The target is a DUF465 domain-containing protein from Caulobacterales.

Target sequence: MDKAELNRVVERHKAEHEALNERLEALRSGKLHVGSRADDGSVQDETHVHISELERLKQWLAENVARYEALLGA

Starting minibinder: SEEAWREAAEAGEELKKILERDFGLKVKEIEKRLFAPKNGRNVIGIIAILEDGRRLVAVMVGDTLQSVKILKPSEDPFAVAYEFVSQVR

In silico complex, binder last:
Amino acid sequence: MDKAELNRVVERHKAEHEALNERLEALRSGKLHVGSRADDGSVQDETHVHISELERLKQWLAENVARYEALLGA
Amino acid sequence: SEEAWREAAEAGEELKKILERDFGLKVKEIEKRLFAPKNGRNVIGIIAILEDGRRLVAVMVGDTLQSVKILKPSEDPFAVAYEFVSQVR
Repeated sequence: MDKAELNRVVERHKAEHEALNERLEALRSGKLHVGSRADDGSVQDETHVHISELERLKQWLAENVARYEALLGA
Repeated sequence: SEEAWREAAEAGEELKKILERDFGLKVKEIEKRLFAPKNGRNVIGIIAILEDGRRLVAVMVGDTLQSVKILKPSEDPFAVAYEFVSQVR
């Protein structure tokens, strides 16, 4: 486990976490909506489900960054 | 809105025609649609699965294909679709 590689992983996770903030803001503010096709051909709004999925991913990224930073500083 | 989602459904059908006619690509299914209201228009992002198993992201405004990309397996379809939708003025 190379410290330079670990730092790159941390930076990538932080960048992904920040990018999720922008997408979450777009979804929460109504600037962006997500949907899927139902069996009857209509499109059903799934924006709330997508927000929840992104919030979980954001939390997972933050937890990984905390673990990796502890390894770097421990 | 209901009108925006109807437009998104229609854009998906038009996309399938464009992909087959102009690109020789057959769509197996449309997995997800995104829409973003911009400047009085709805920008429609579409995530599709092709008959050969690859995923594709496209952006439609009305009947016009604005952008299209066949995704690598490692690419997140929603992240790509968000970026493409965001790039439309």

All structures and effects on binding described here are computed, and none has been measured.

## Mutant 1: K32L

Leucine replaces K32 in the binder's first strand, where the lysine rests against target S36 and forms a salt bridge with target E46. Predicted affinity decreases sharply, and the starting sequence remains the working design. The mutant cannot be placed reliably on the target, so its contacts are unknown. Leucine has no charge to offer the glutamate, which makes loss of the salt bridge a plausible cause.

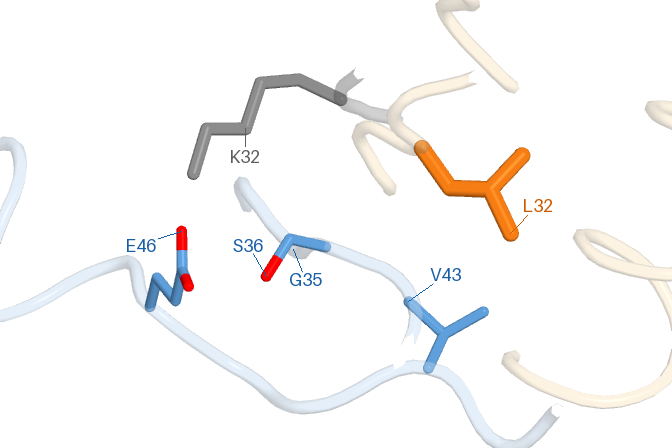
K32L overlaid on the earlier design's pose, with the old side chain in gray, the new one in orange, and target G35, S36, V43 and E46 in blue. Here and below, any dashes link polar atoms that lie close in one sampled model; the text follows the consensus of the predictions, so the two can differ.

## Mutant 2: R33F

Binder R33, also in the first strand, becomes phenylalanine. The arginine touches target V43, and its backbone hydrogen-bonds to that of target G35. This mutant is a far better predicted binder and becomes the working design.

F33 keeps those interactions and also lies against target R37, while binder W5 gains a hydrogen bond to target D45. The substitution probably helps by removing a positive charge near the target's arginine and supplying a ring that can cover both that side chain and the valine.

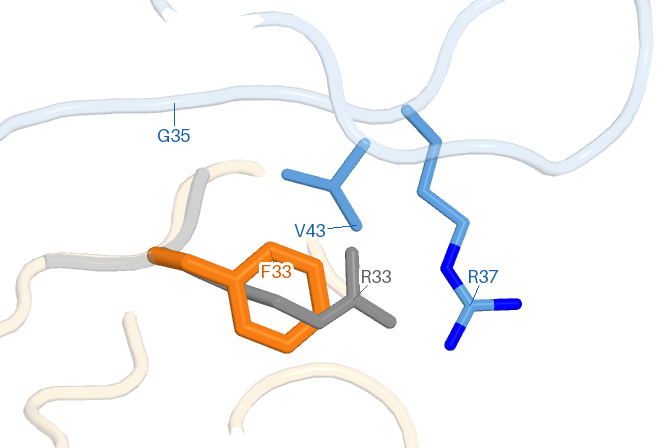
R33F beside target G35, R37 and V43.

## Mutant 3: I46A

I46, in the binder's second strand, has no lasting contact with the target and is shortened to alanine. The substitution is predicted to be harmless but brings no gain, so it is not kept. A46 does not engage the target either, and the modelled interface apparently does not depend on bulk here.

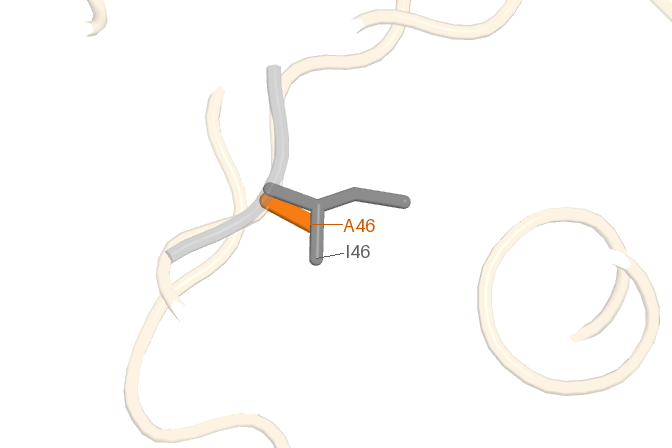
I46A, with no target residue near enough to be drawn.

## Mutant 4: F35Q

Glutamine replaces binder F35, a first-strand residue that sits against target H33 and pairs with it backbone to backbone. Predicted affinity is essentially unchanged, and the working design keeps F35. Q35 preserves both the hydrogen bond and the contact with the histidine, and binder F33 settles against target G35. The important interaction here is probably the main-chain one, which needs no aromatic ring.

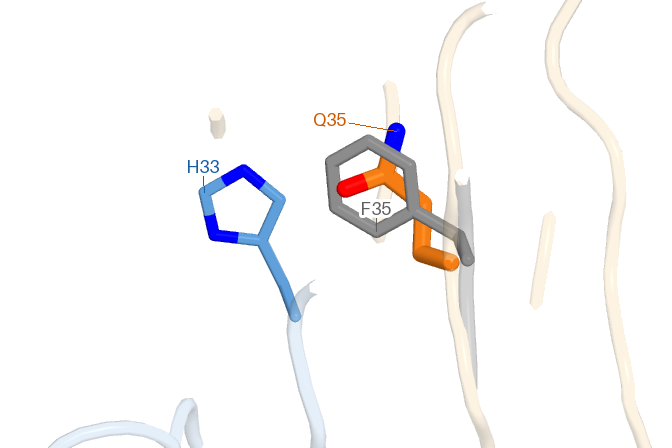
F35Q next to target H33.

## Mutant 5: E31P

Binder E31, in the loop leading into the first strand, only grazes target S36. It is changed to proline. Predicted affinity increases, and E31P joins R33F in the working design.

The backbone of P31 now hydrogen-bonds to that of target R37, and binder K32 gains a hydrogen bond to target S36. Proline has no amide hydrogen to donate, so it takes part through its carbonyl. Its ring restricts the main chain and may hold the loop in a shape that extends the pairing with the target's strand.

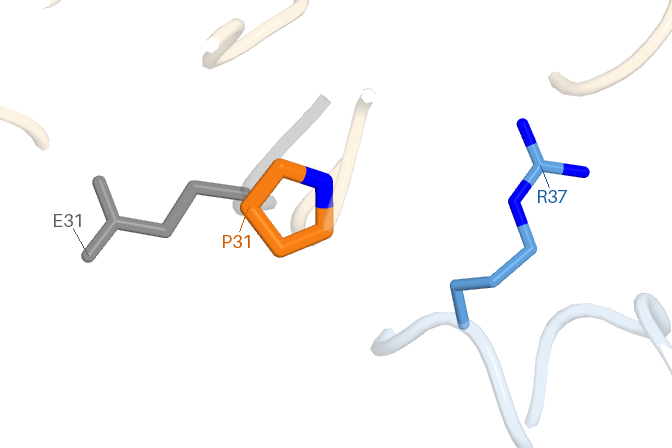
E31P with target R37.

## Mutant 6: L34D and Y82N

Binder L34, in the first strand, becomes aspartate, and Y82, in the second helix, becomes asparagine. Both original residues touch target L32, and the tyrosine also meets target R23. The result is a poorer predicted binder, and neither substitution is kept.

D34 contacts target L32 and V34, while N82 still reaches the leucine but not the arginine. Placing a carboxylate among hydrophobic side chains is likely to be costly, as is giving up the tyrosine's broad surface. This mutant cannot separate those effects.

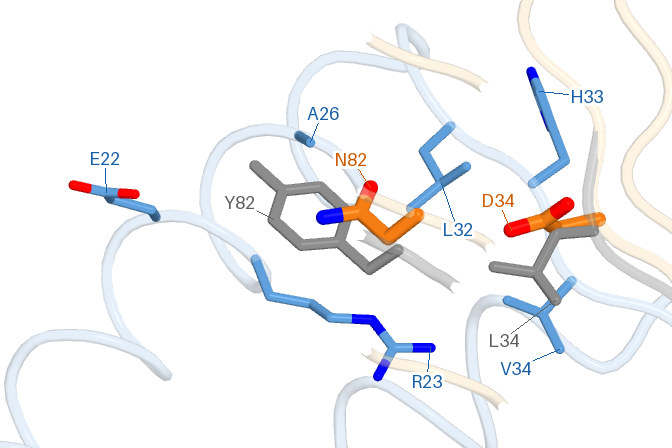
Y82N and L34D among target E22, R23, A26, L32, H33 and V34.

## Mutant 7: W5R

Arginine takes the place of W5 in the binder's first helix. The tryptophan spreads across target H33, V34, G35, V43 and D45, and hydrogen-bonds to the last of these. The substitution is predicted to be harmful, so W5 stays.

R5 runs along target V43, Q44 and D45 and hydrogen-bonds to the backbone of that valine. Binder F35 picks up contacts with target V34, G35 and V43, but binder K32 loses its hydrogen bond to target S36. A slender, charged side chain seems unable to cover the target's strands as the flat indole does.

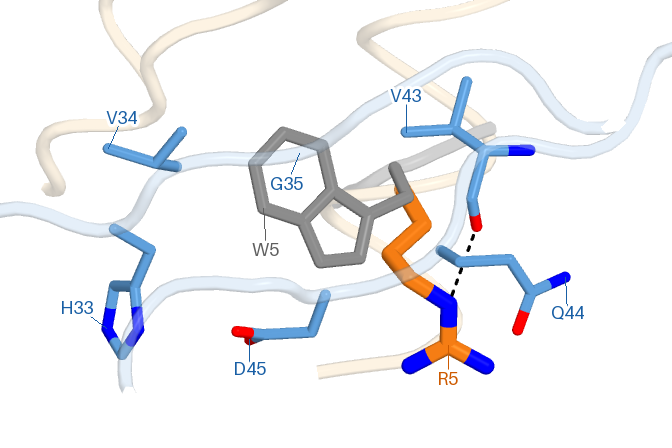
W5R facing target H33, V34, G35, V43, Q44 and D45.

## Mutant 8: F35V

Binder F35, which touches target H33 and shares a backbone hydrogen bond with it, is changed to valine. Predicted affinity holds about level, and the working design is left as it is. V35 retains the hydrogen bond but no longer rests against the histidine. Together with F35Q, this suggests that the position contributes mainly through its backbone.

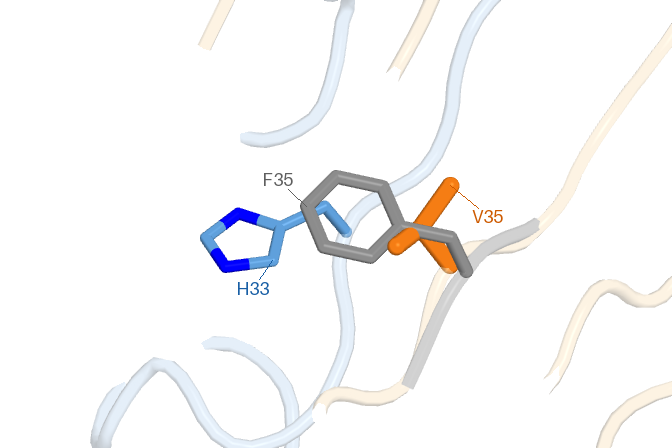
F35V alongside target H33.

## Mutant 9: F33N and A36D

In the binder's first strand, F33 becomes asparagine and A36 becomes aspartate. F33 lies against target R37 and V43 and pairs with the backbone of target G35, whereas A36 only brushes target K31 and L32. The mutant is a far poorer predicted binder and is set aside.

No dependable bound arrangement emerges, so there are no new contacts to interpret. Loss of the phenyl ring, a new charge near target L32, or the low strand propensity of both incoming residues could each contribute.

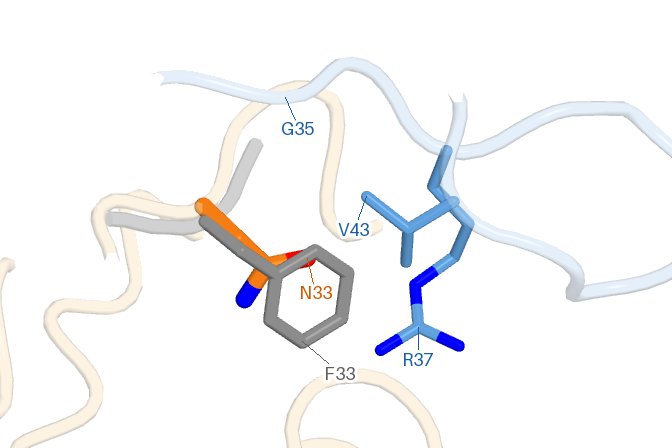
F33N with target G35, R37 and V43.

## Mutant 10: I30K and Y82E

Lysine replaces binder I30, a loop residue whose backbone hydrogen-bonds to target R37, and glutamate replaces binder Y82, which leans on target R23 and L32. Predicted affinity decreases, and the working design takes neither substitution.

K30 forms a salt bridge with target D39. E82 forms another with target R23, hydrogen-bonds to target H50 and still touches target L32. The backbone of binder A9 now bonds to target R37, but the hydrogen bonds from binder W5 to target D45 and from binder K32 to target S36 disappear. Exposed ion pairs compete with water, and these may not repay the interactions they displace.

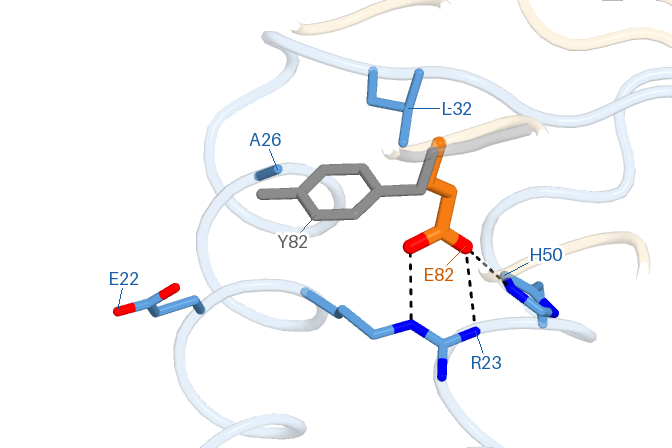
Y82E amid target E22, R23, A26, L32 and H50.

## Mutant 11: I30M and L34Q

Binder I30, with its backbone hydrogen bond to target R37, becomes methionine, and binder L34, in contact with target L32, becomes glutamine. Together the substitutions are predicted to be harmful, and both are dropped.

M30 makes only a glancing contact with target R37, without the hydrogen bond. Q34 touches target L32 and V34, but brings a polar amide to these nonpolar neighbours. Either the looser loop contact or that chemical mismatch could account for the decline.

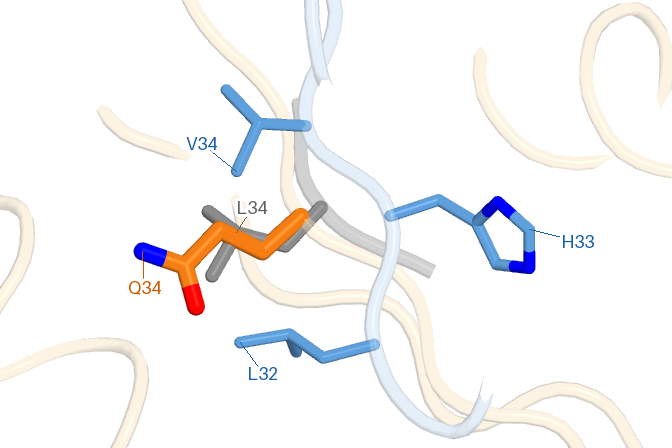
L34Q near target L32, H33 and V34.

## Mutant 12: E13D

E13, in the binder's first helix, just reaches target R37 and is shortened to aspartate. The mutant is about as good a predicted binder as the working design, which retains E13. D13 has the same charge but no persistent target contact, so the glutamate's marginal contact probably adds little.

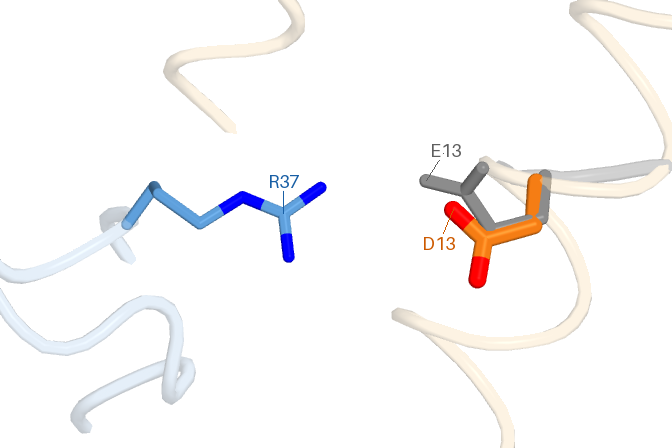
E13D and target R37.

## Mutant 13: F33W and Y82N

Tryptophan replaces binder F33, which covers target R37 and V43, and asparagine replaces binder Y82, which meets target R23 and L32. Predicted affinity decreases greatly, so the working design is unchanged.

W33 keeps the phenylalanine's contacts, including the backbone bond to target G35, while N82 only skims target A26 and L32. Binder P31 loses its backbone bond to target R37, and binder K32 parts from target S36. The larger ring may crowd the neighbouring strand pairing while the asparagine weakens the helix contact, but neither substitution is tested alone.

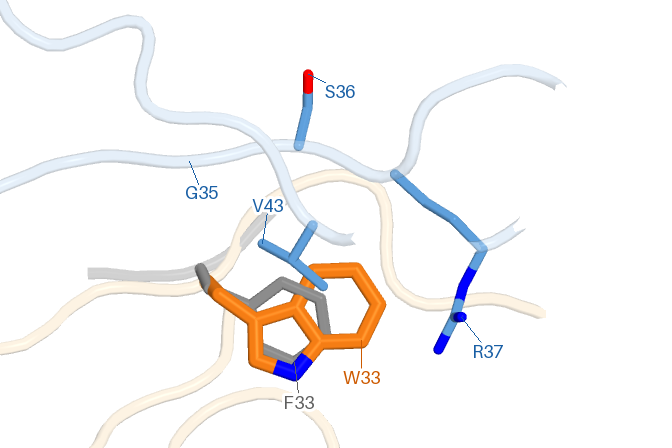
F33W against target G35, S36, R37 and V43.

## Mutant 14: F78L

F78, in the binder's second helix, contacts target V34 and H50 and is changed to leucine. The substitution is predicted to be roughly neutral and is not carried forward. L78 still meets target H50 but falls short of target V34, and binder K32 no longer rests against target S36. A smaller hydrophobic residue appears sufficient here, though the contacts do not explain why these losses cost so little.

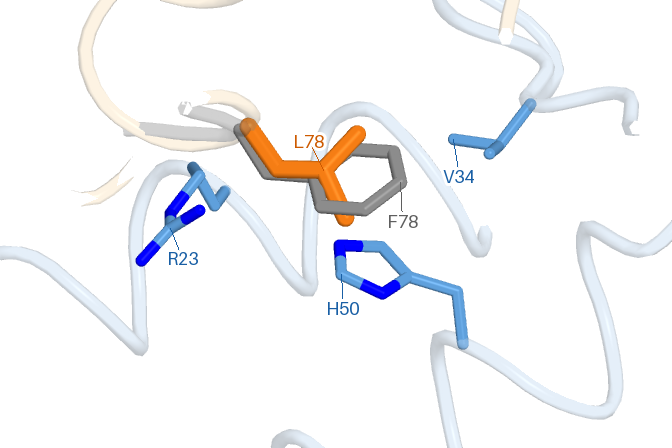
F78L with target R23, V34 and H50.

## Mutant 15: F33V

Valine replaces binder F33, whose ring lies against target R37 and V43. This is a poorer predicted binder, and F33 is retained.

V33 keeps the backbone bond to target G35 and touches target G35 and V43, but not target R37. Binder I30 now leans on that arginine, and binder K16 brings a like charge close to it. Binder L34 gains contact with target V34, while binder W5 and K32 lose their hydrogen bonds to target D45 and S36, respectively. Valine suits a strand well, so the likelier problem is that it lacks the phenyl ring's reach.

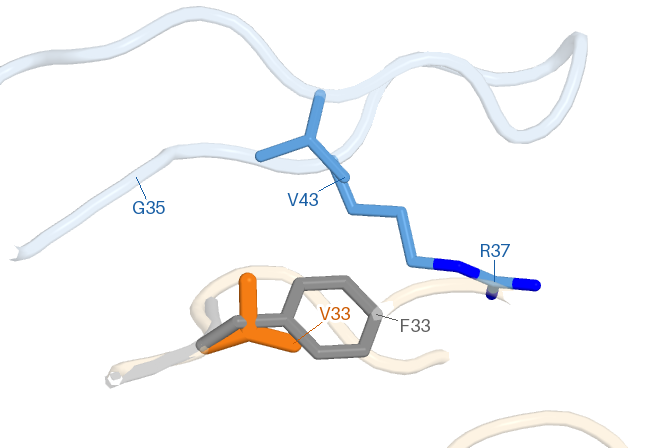
F33V beside target G35, R37 and V43.

## Mutant 16: F78Y and V85I

In the binder's second helix, F78 becomes tyrosine and V85 becomes isoleucine. F78 sits against target V34 and H50, and V85 lightly touches target L32. The pair is predicted to be helpful, and both substitutions enter the working design.

Y78 has the same partners as the phenylalanine, and I85 still only grazes target L32. The new contacts lie elsewhere, with binder L34 meeting target V34 and binder Y82 meeting target A26. The slightly larger side chains may seat the helix more snugly, but neither can be credited individually.

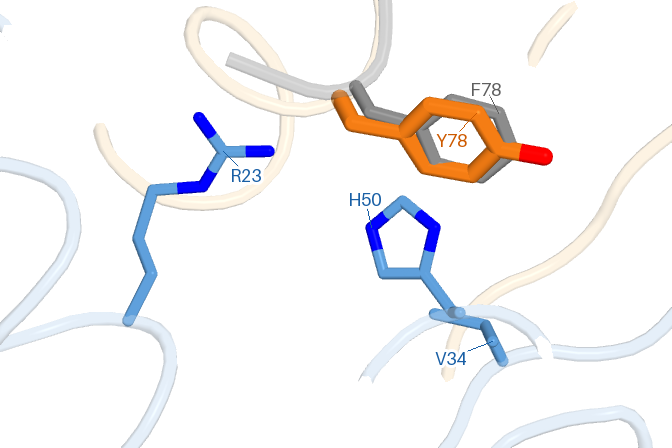
F78Y near target R23, V34 and H50.

## Mutant 17: F33N and L34Q

Binder F33 becomes asparagine and binder L34 becomes glutamine. The phenylalanine contacts target R37 and V43, and the leucine contacts target L32 and V34. Predicted affinity decreases, and the working design keeps its hydrophobic pair.

N33 holds the backbone bond to target G35 and the contact with target V43 but loses target R37, and Q34 touches only target V34. Target R37 gives up its hydrogen bond to the backbone of binder I30, forms a salt bridge with binder E13, and lies near the positive charge of binder K16. The loss of nonpolar surface along the strand probably outweighs the new ion pair, though each substitution's share is unknown.

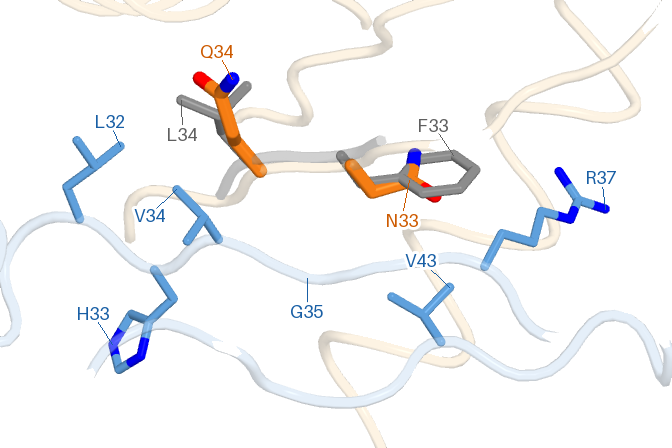
F33N and L34Q along target L32, H33, V34, G35, R37 and V43.

## What the predictions favor

The best design overall is mutant 16, which carries E31P, R33F, F78Y and V85I and is a far better predicted binder than the starting sequence.

Final sequence: SEEAWREAAEAGEELKKILERDFGLKVKEIPKFLFAPKNGRNVIGIIAILEDGRRLVAVMVGDTLQSVKILKPSEDPYAVAYEFISQVR

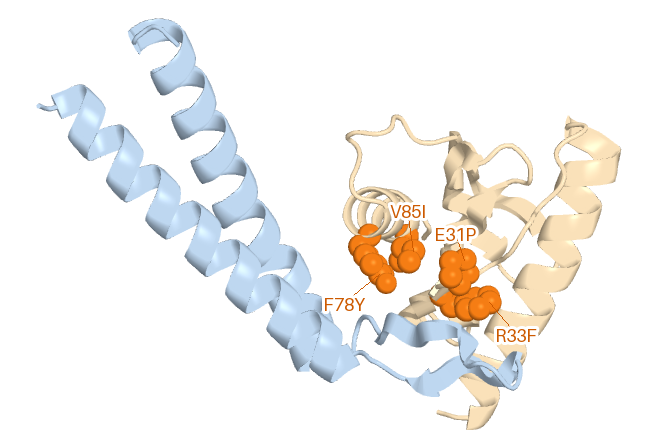
The whole final complex, with the target in pale blue, the binder in pale orange, and the side chains that differ from the start as orange spheres.

The predictions favor a binder that pairs with the target's strand, using the backbone at binder positions 31, 33 and 35 to hydrogen-bond to target R37, G35 and H33, respectively. Along this stretch of the binder they favor proline at 31, lysine at 32 to engage target S36 and E46, and phenylalanine at 33 to cover target R37 and V43. Leucine at 34 suits target L32 and V34, although the evidence comes only from paired substitutions. Binder position 35 accepts phenylalanine, glutamine or valine, and positions 13 and 46 tolerate shorter residues.

The binder's helices add aromatic side chains around this strand. Tryptophan is favored at 5, where it spans the target's strands and hydrogen-bonds to target D45. Tyrosine at 82 covers target E22, R23, A26 and L32. Position 78 accepts leucine or an aromatic ring against target H50, and does best as tyrosine combined with I85. Binder D76 forms a salt bridge with target R23, but its contribution is untested.

The predictions argue against leucine at binder position 32, arginine at 5, and arginine or valine at 33. Every combination that puts a small polar or acidic residue in place of binder F33, L34 or Y82 also lowers predicted affinity, even when new salt bridges appear, as does tryptophan at 33 paired with Y82N. For this target, the computed preference is for intact backbone pairing with well-fitted hydrophobic and aromatic side chains around it.